The target was a bacterial glutaredoxin.

Target sequence: MGTQKSKQENNIKIDIYTTSSCPYCDRAKMLLKNKKAPFNELNAEDVDIRGEMVQRSGGKKSVPQIFINDEHIGGCDDLYALDREGKLDQKLGLN

Starting minibinder: SDEAVIREVVEFLERRYPGKEISREEVREYIQDLRDDGKSRDEILEVVYSDPGFVAEMVMKPAQ

Predicted structure:
Amino acid sequence: MGTQKSKQENNIKIDIYTTSSCPYCDRAKMLLKNKKAPFNELNAEDVDIRGEMVQRSGGKKSVPQIFINDEHIGGCDDLYALDREGKLDQKLGLN
Amino acid sequence: SDEAVIREVVEFLERRYPGKEISREEVREYIQDLRDDGKSRDEILEVVYSDPGFVAEMVMKPAQ
């Protein structure tokens, strides 16, 4: 029943900046995986990648930082708040 | 105010990484970002203790 929607909406670009020792990164990825929303994981342990994260987020230095179609969503709590408000599926093109 | 959390984080990172010049002002900004995300004091400390090397790199004194 849901495969047609997922197929059409797989063009959504999701970038998530993470480190290897980051519980909130793991939680954010879990939510995206539960939504079956493929994402690009960007390793902020790399100095160039974390410089990109800071610039792209307007100065945020913590991980995770999540972008959907180049829109800055914020961190883990912001992603979960969108989901609680019923707005995440819309941003992911799932409804 | 978060001055006690800021002090605890600075002291922890300075003790853990004695060769790094930790900036109290950068720590303040880092903690404020986590507060803006809705994190409690205990959650902020969880972030710092889980990934202290990354946090230390983000809160070092700016290069000249």

All structures and changes in binding described here were computed, not measured.

The first candidate was D37H + F54S. The binder's Asp37 sat near the like-charged target Asp78, while its Phe54 rested against target Thr19, Ala44 and Val63. The pair was predicted to bind much more weakly, and the starting design remained the parent sequence. No reliable binding pose emerged. Losing the aromatic ring was a plausible cause, but the two mutations were not tested separately.

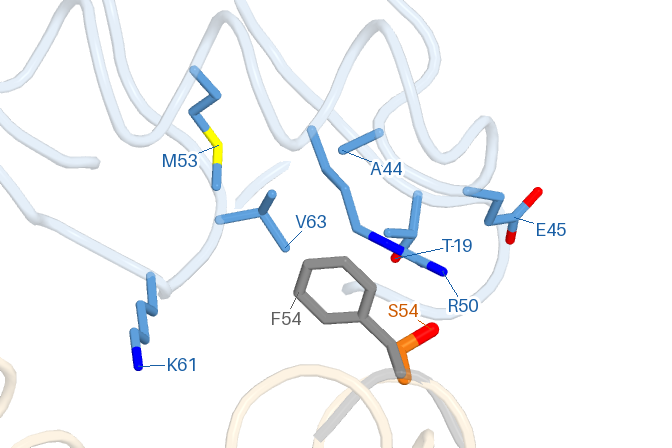
F54S laid onto the earlier design's pose, with the old side chain gray, the new one orange and target residues, including Thr19, Ala44 and Val63, blue. These views use one predicted model apiece and draw its polar contacts as dashes; a bond that most other predictions lack is treated as absent in the text.

D51G changed a binder loop residue that hydrogen-bonded to target Thr19 and touched Ser21. The modelled interface deteriorated sharply. Glycine only grazed Ser21, and the salt bridge from binder Asp33 to target Lys60 also disappeared. The aspartate's hydrogen bond probably helped anchor the loop.

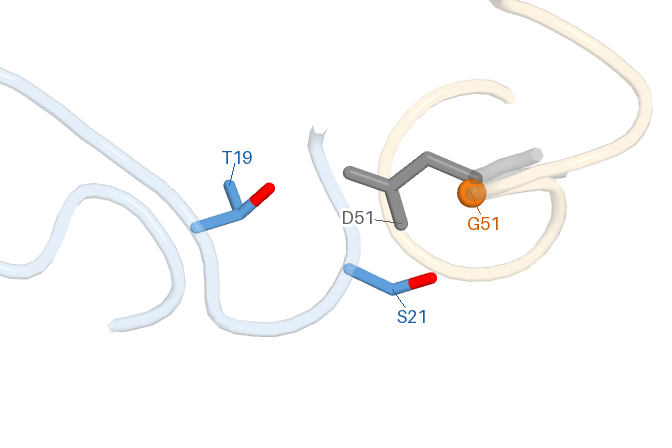
D51G beside target Thr19 and Ser21.

D51L replaced the same Thr19-bonding aspartate with a hydrophobic residue of similar size. This was expected to reduce affinity greatly. The binder could not be placed with confidence, suggesting that bulk was no substitute for the polar group.

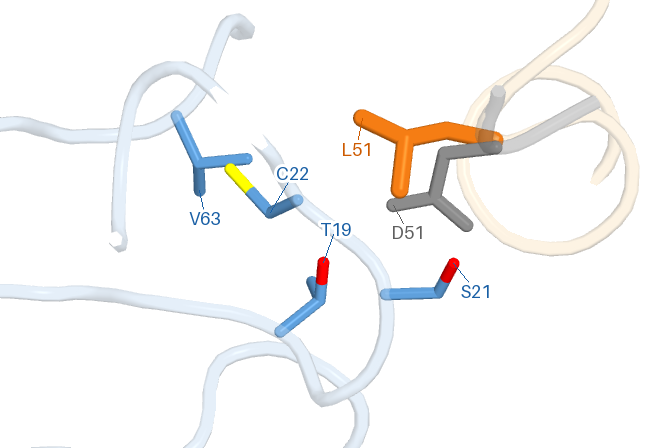
D51L with target Thr19, Ser21, Cys22 and Val63.

V5L altered binder helix 1, where Val5 had no consistent contact with the target. The candidate was predicted to bind more tightly and became the parent sequence. Leu5 also stayed off the interface, so direct contacts did not explain the gain. Leucine favors helices more than valine does and may have steadied the fold.

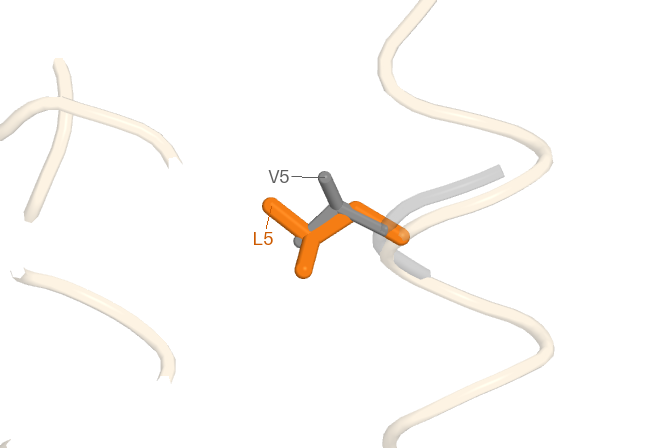
V5L, with no target residue close enough to draw.

D42E lengthened an acidic side chain in binder helix 3 that likewise had no regular target partner. By the model, this candidate was far less likely to bind. Glu42 found no partner either, and binder Asp37 no longer lay near target Asp77, as it had in the parent sequence. Neither observation accounted for so large a drop.

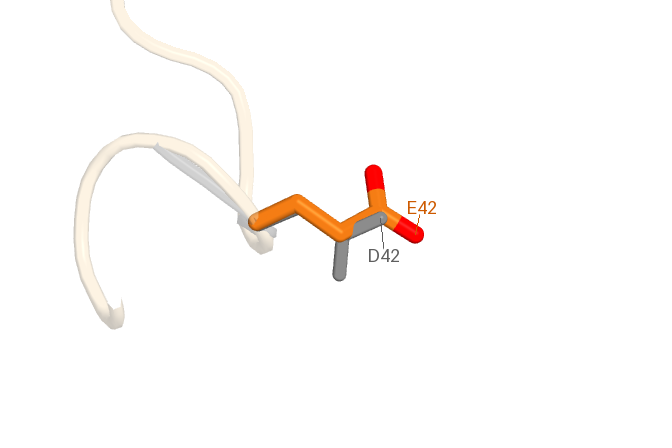
D42E, with no target residue in drawing range.

Y30F removed the hydroxyl from a tyrosine in binder helix 2 that lay against target Lys61 and Ser62. The mutation was predicted to diminish binding greatly. Phenylalanine still touched both residues, so the hydroxyl may have suited these polar surroundings, although no specific hydrogen bond was identified.

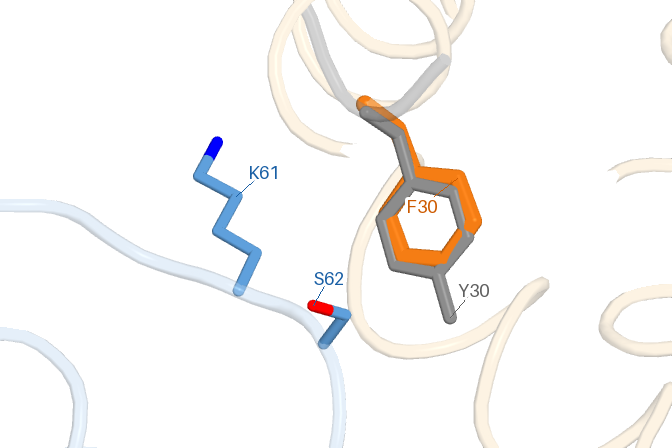
Y30F next to target Lys61 and Ser62.

L34F enlarged another binder helix 2 residue in contact with target Ser62. Predicted binding was much weaker. Phe34 kept that contact, but target Tyr24 lost its packing with binder Glu43 and its hydrogen bond with binder Glu46. The ring may have nudged helix 3 out of position.

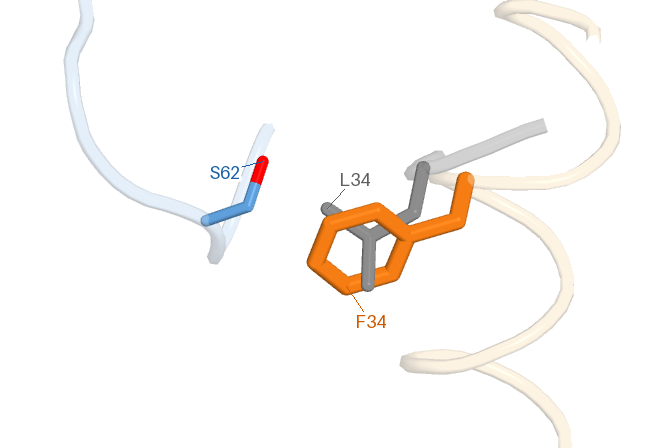
L34F beside target Ser62.

Y49R put a positive charge in binder helix 3, replacing a tyrosine without lasting target contacts. Expected affinity was essentially unchanged, and the mutation was not kept. Arg49 did not engage the target either. A salt bridge between binder Glu46 and target Arg27 vanished, hinting that it contributed little.

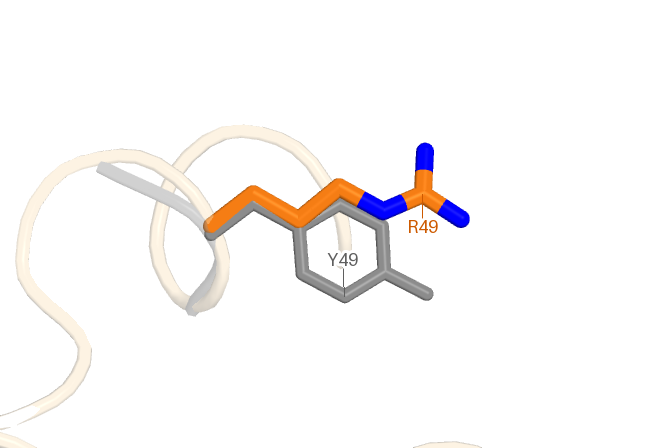
Y49R, with no target residue near enough to show.

S50A + P52A changed binder Ser50, which touched target Pro23, and binder Pro52, which sat off the interface in helix 4. The modelled interface improved, and both mutations joined V5L in the parent sequence. Ala50 still met Pro23, and binder Glu46 gained packing against target Tyr24. A methyl group may have suited the nonpolar proline ring, or the backbone may have settled differently, but neither mutation could be credited alone.

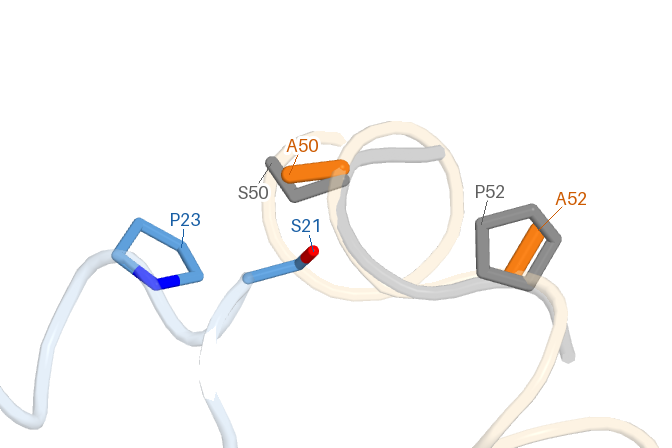
S50A + P52A with target Ser21 and Pro23.

D37A trimmed a binder aspartate that now touched target Gly75 and hydrogen-bonded to the Asp77 backbone, close to the negative charges of Asp77 and Asp78. The candidate was predicted to bind about as well as the parent sequence, which was retained. Ala37 only brushed Asp77. Relief from repulsion may have offset the lost contacts.

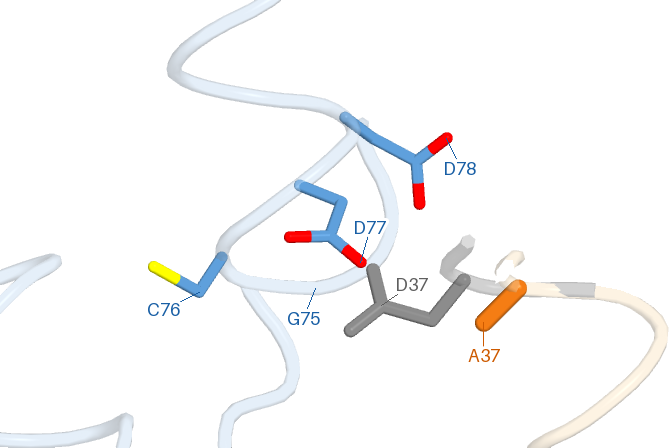
D37A near target Gly75, Cys76, Asp77 and Asp78.

L34N + E46F replaced binder Leu34, which touched target Ser62, and binder Glu46, which packed and hydrogen-bonded with target Tyr24 and paired with Arg27. Together they were expected to reduce affinity. Asn34 scarcely reached Ser62, Phe46 leaned on target Pro23 instead, and binder Lys39 lost its salt bridge to target Asp77. Either mutation could have been responsible.

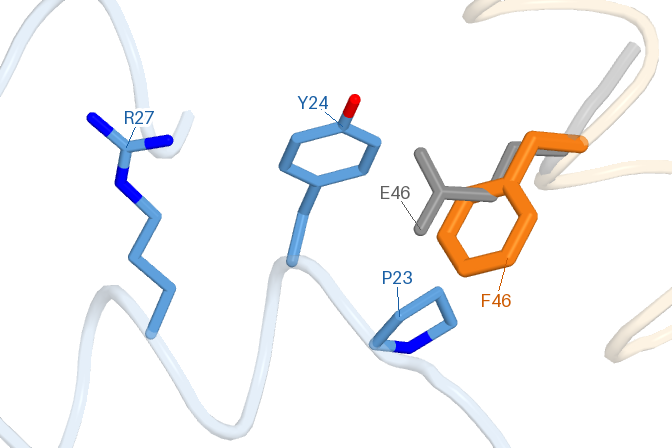
E46F with target Pro23, Tyr24 and Arg27.

M58E introduced an acid into binder helix 4, where methionine lay against target Arg50 and Lys61. The modelled interface deteriorated badly. Glu58 touched Arg50 and formed a salt bridge with it, and binder Phe54 also reached Arg50, but position 58 lost Lys61. Nonpolar packing along the long stems of these basic residues was probably worth more than an extra charge pair.

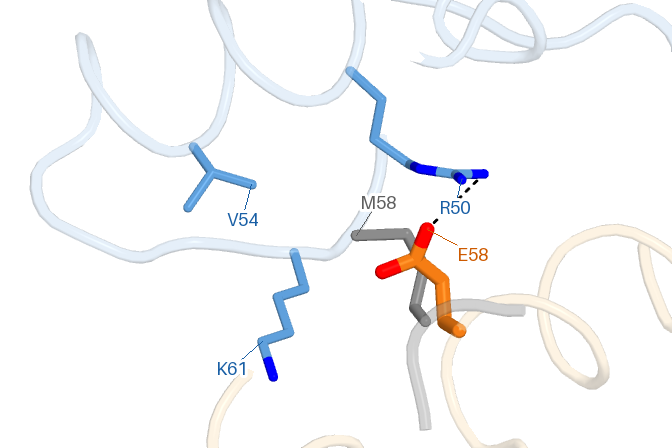
M58E among target Arg50, Val54 and Lys61.

Y30T exchanged the binder ring lying on target Lys61 and Ser62 for a short side chain bearing a hydroxyl. The model rated this candidate much less likely to bind and gave no dependable pose. Taken with Y30F, this suggested that the site needed both tyrosine's reach and its polar tip.

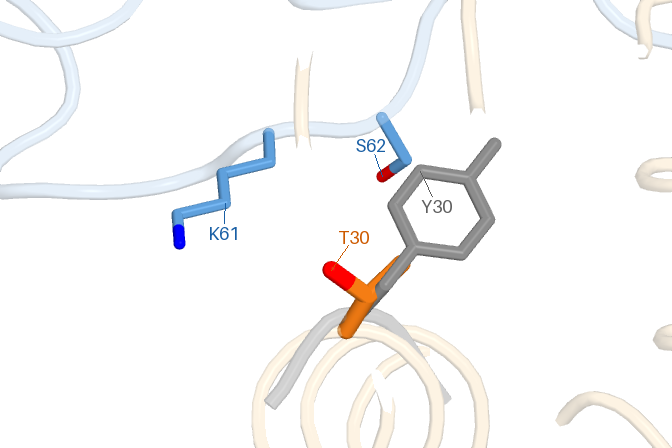
Y30T beside target Lys61 and Ser62.

D33W replaced a binder helix 2 aspartate that packed and formed a salt bridge with target Lys60, while also hydrogen-bonding to the Lys61 backbone. It was predicted to diminish binding severely. No convincing complex formed in the model, perhaps because tryptophan removed the charge pair and crowded the target loop.

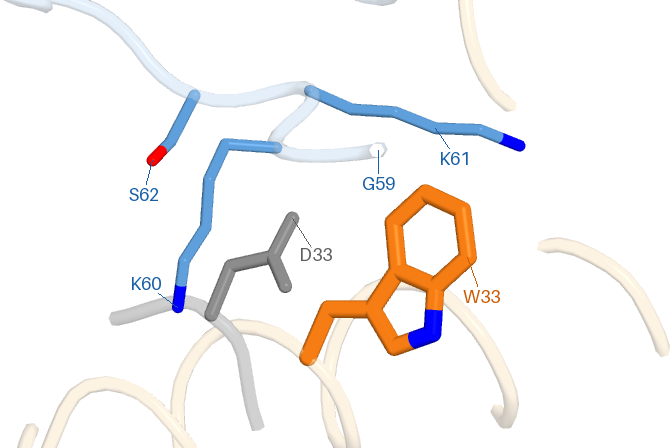
D33W with target Gly59, Lys60, Lys61 and Ser62.

E29W + F54M changed binder Glu29, which had no stable target contact, and binder Phe54, seated on target Thr19, Ala44 and Val63. The candidate was predicted to bind far more weakly. Trp29 only skimmed target Lys61. Met54 kept Thr19 but traded Ala44 and Val63 for target Glu45 and Arg50, and binder Glu46 stopped packing against target Tyr24. Leaving the hydrophobic patch was a likely cost, though the effect of F54M was not isolated.

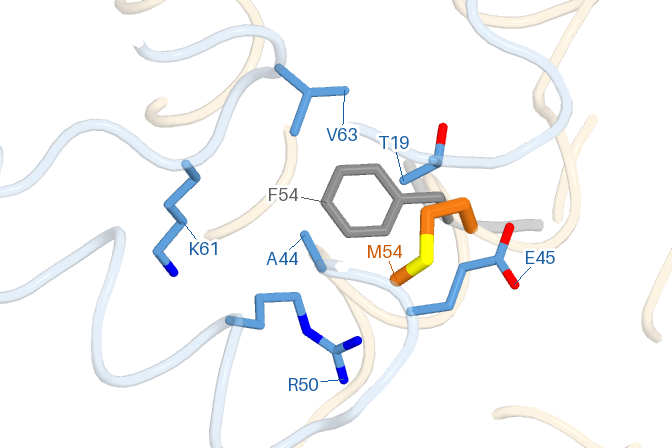
F54M with target Thr19, Ala44, Glu45, Arg50 and Val63.

D37E extended the binder acid that touched target Gly75 and bonded to the Asp77 backbone. This was expected to enhance affinity, and it was carried into the parent sequence. Glu37 gave up those contacts and packed against Asp77, still near the charges of Asp77 and Asp78. Binder Asp33 also lost its hydrogen bond to the target Lys61 backbone. Since alanine had made no real difference, the gain may have come from the longer side chain's fit.

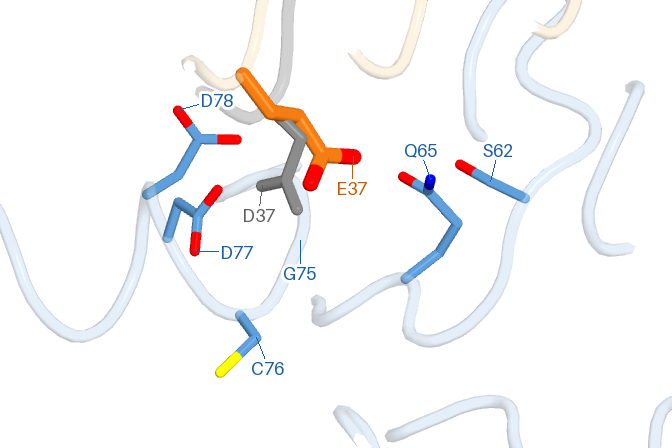
D37E near target Ser62, Gln65, Gly75, Asp77 and Asp78.

E37H + F54W replaced that binder glutamate beside target Asp77 and Asp78, along with the phenylalanine now touching target Thr19, Ala44, Arg50 and Val63. The pair was expected to reduce affinity steeply and was dropped. Its pose was too uncertain to assign contacts. Tryptophan may have been too large for the patch, but histidine could also have contributed.

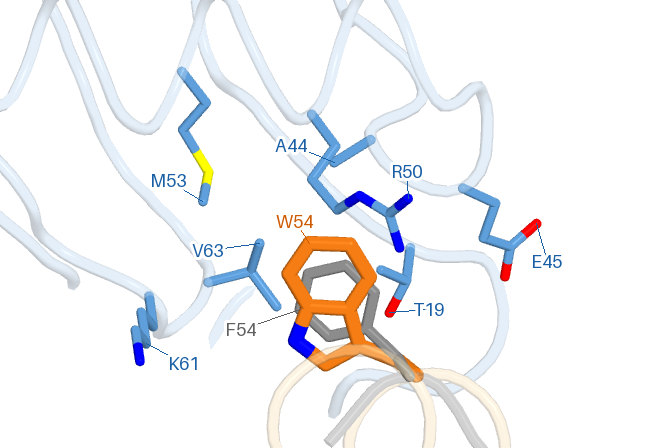
F54W with target Thr19, Ala44, Arg50 and Val63.

The best design overall was V5L + D37E + S50A + P52A. It had a confidently modelled interface and was predicted to bind much more tightly than the starting minibinder.

Final sequence: SDEALIREVVEFLERRYPGKEISREEVREYIQDLRDEGKSRDEILEVVYADAGFVAEMVMKPAQ

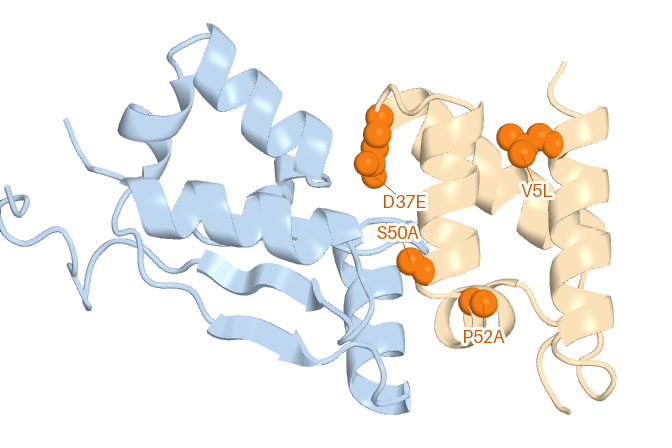
The final complex, with the target pale blue, the binder pale orange and the side chains that differ from the start as orange spheres.

Against the target's Lys60 to Ser62 loop, the predictions favored a binder with tyrosine at 30, aspartate at 33 and leucine at 34, plus methionine at 58 spanning target Arg50 and Lys61. They also favored binder Asp51 for its hydrogen bond to target Thr19, and binder Phe54 on the target's Ala44 and Val63 patch, although position 54 was only ever changed in pairs. Binder Lys39, Glu43, Glu46 and Val47 surrounded target Tyr24, while the untested binder Glu26 and Glu57 paired with target Lys61 and Arg50, respectively.

The predicted gains came from modest changes to the binder: leucine at 5, glutamate at 37, and alanines at 50 and 52 together. The model disfavored bulky aromatics at 33 and 34, loss of the ring or hydroxyl at 30, loss of the polar anchor at 51, and an acid in place of packing at 58. Even conservative mutations off the interface needed checking, as D42E showed.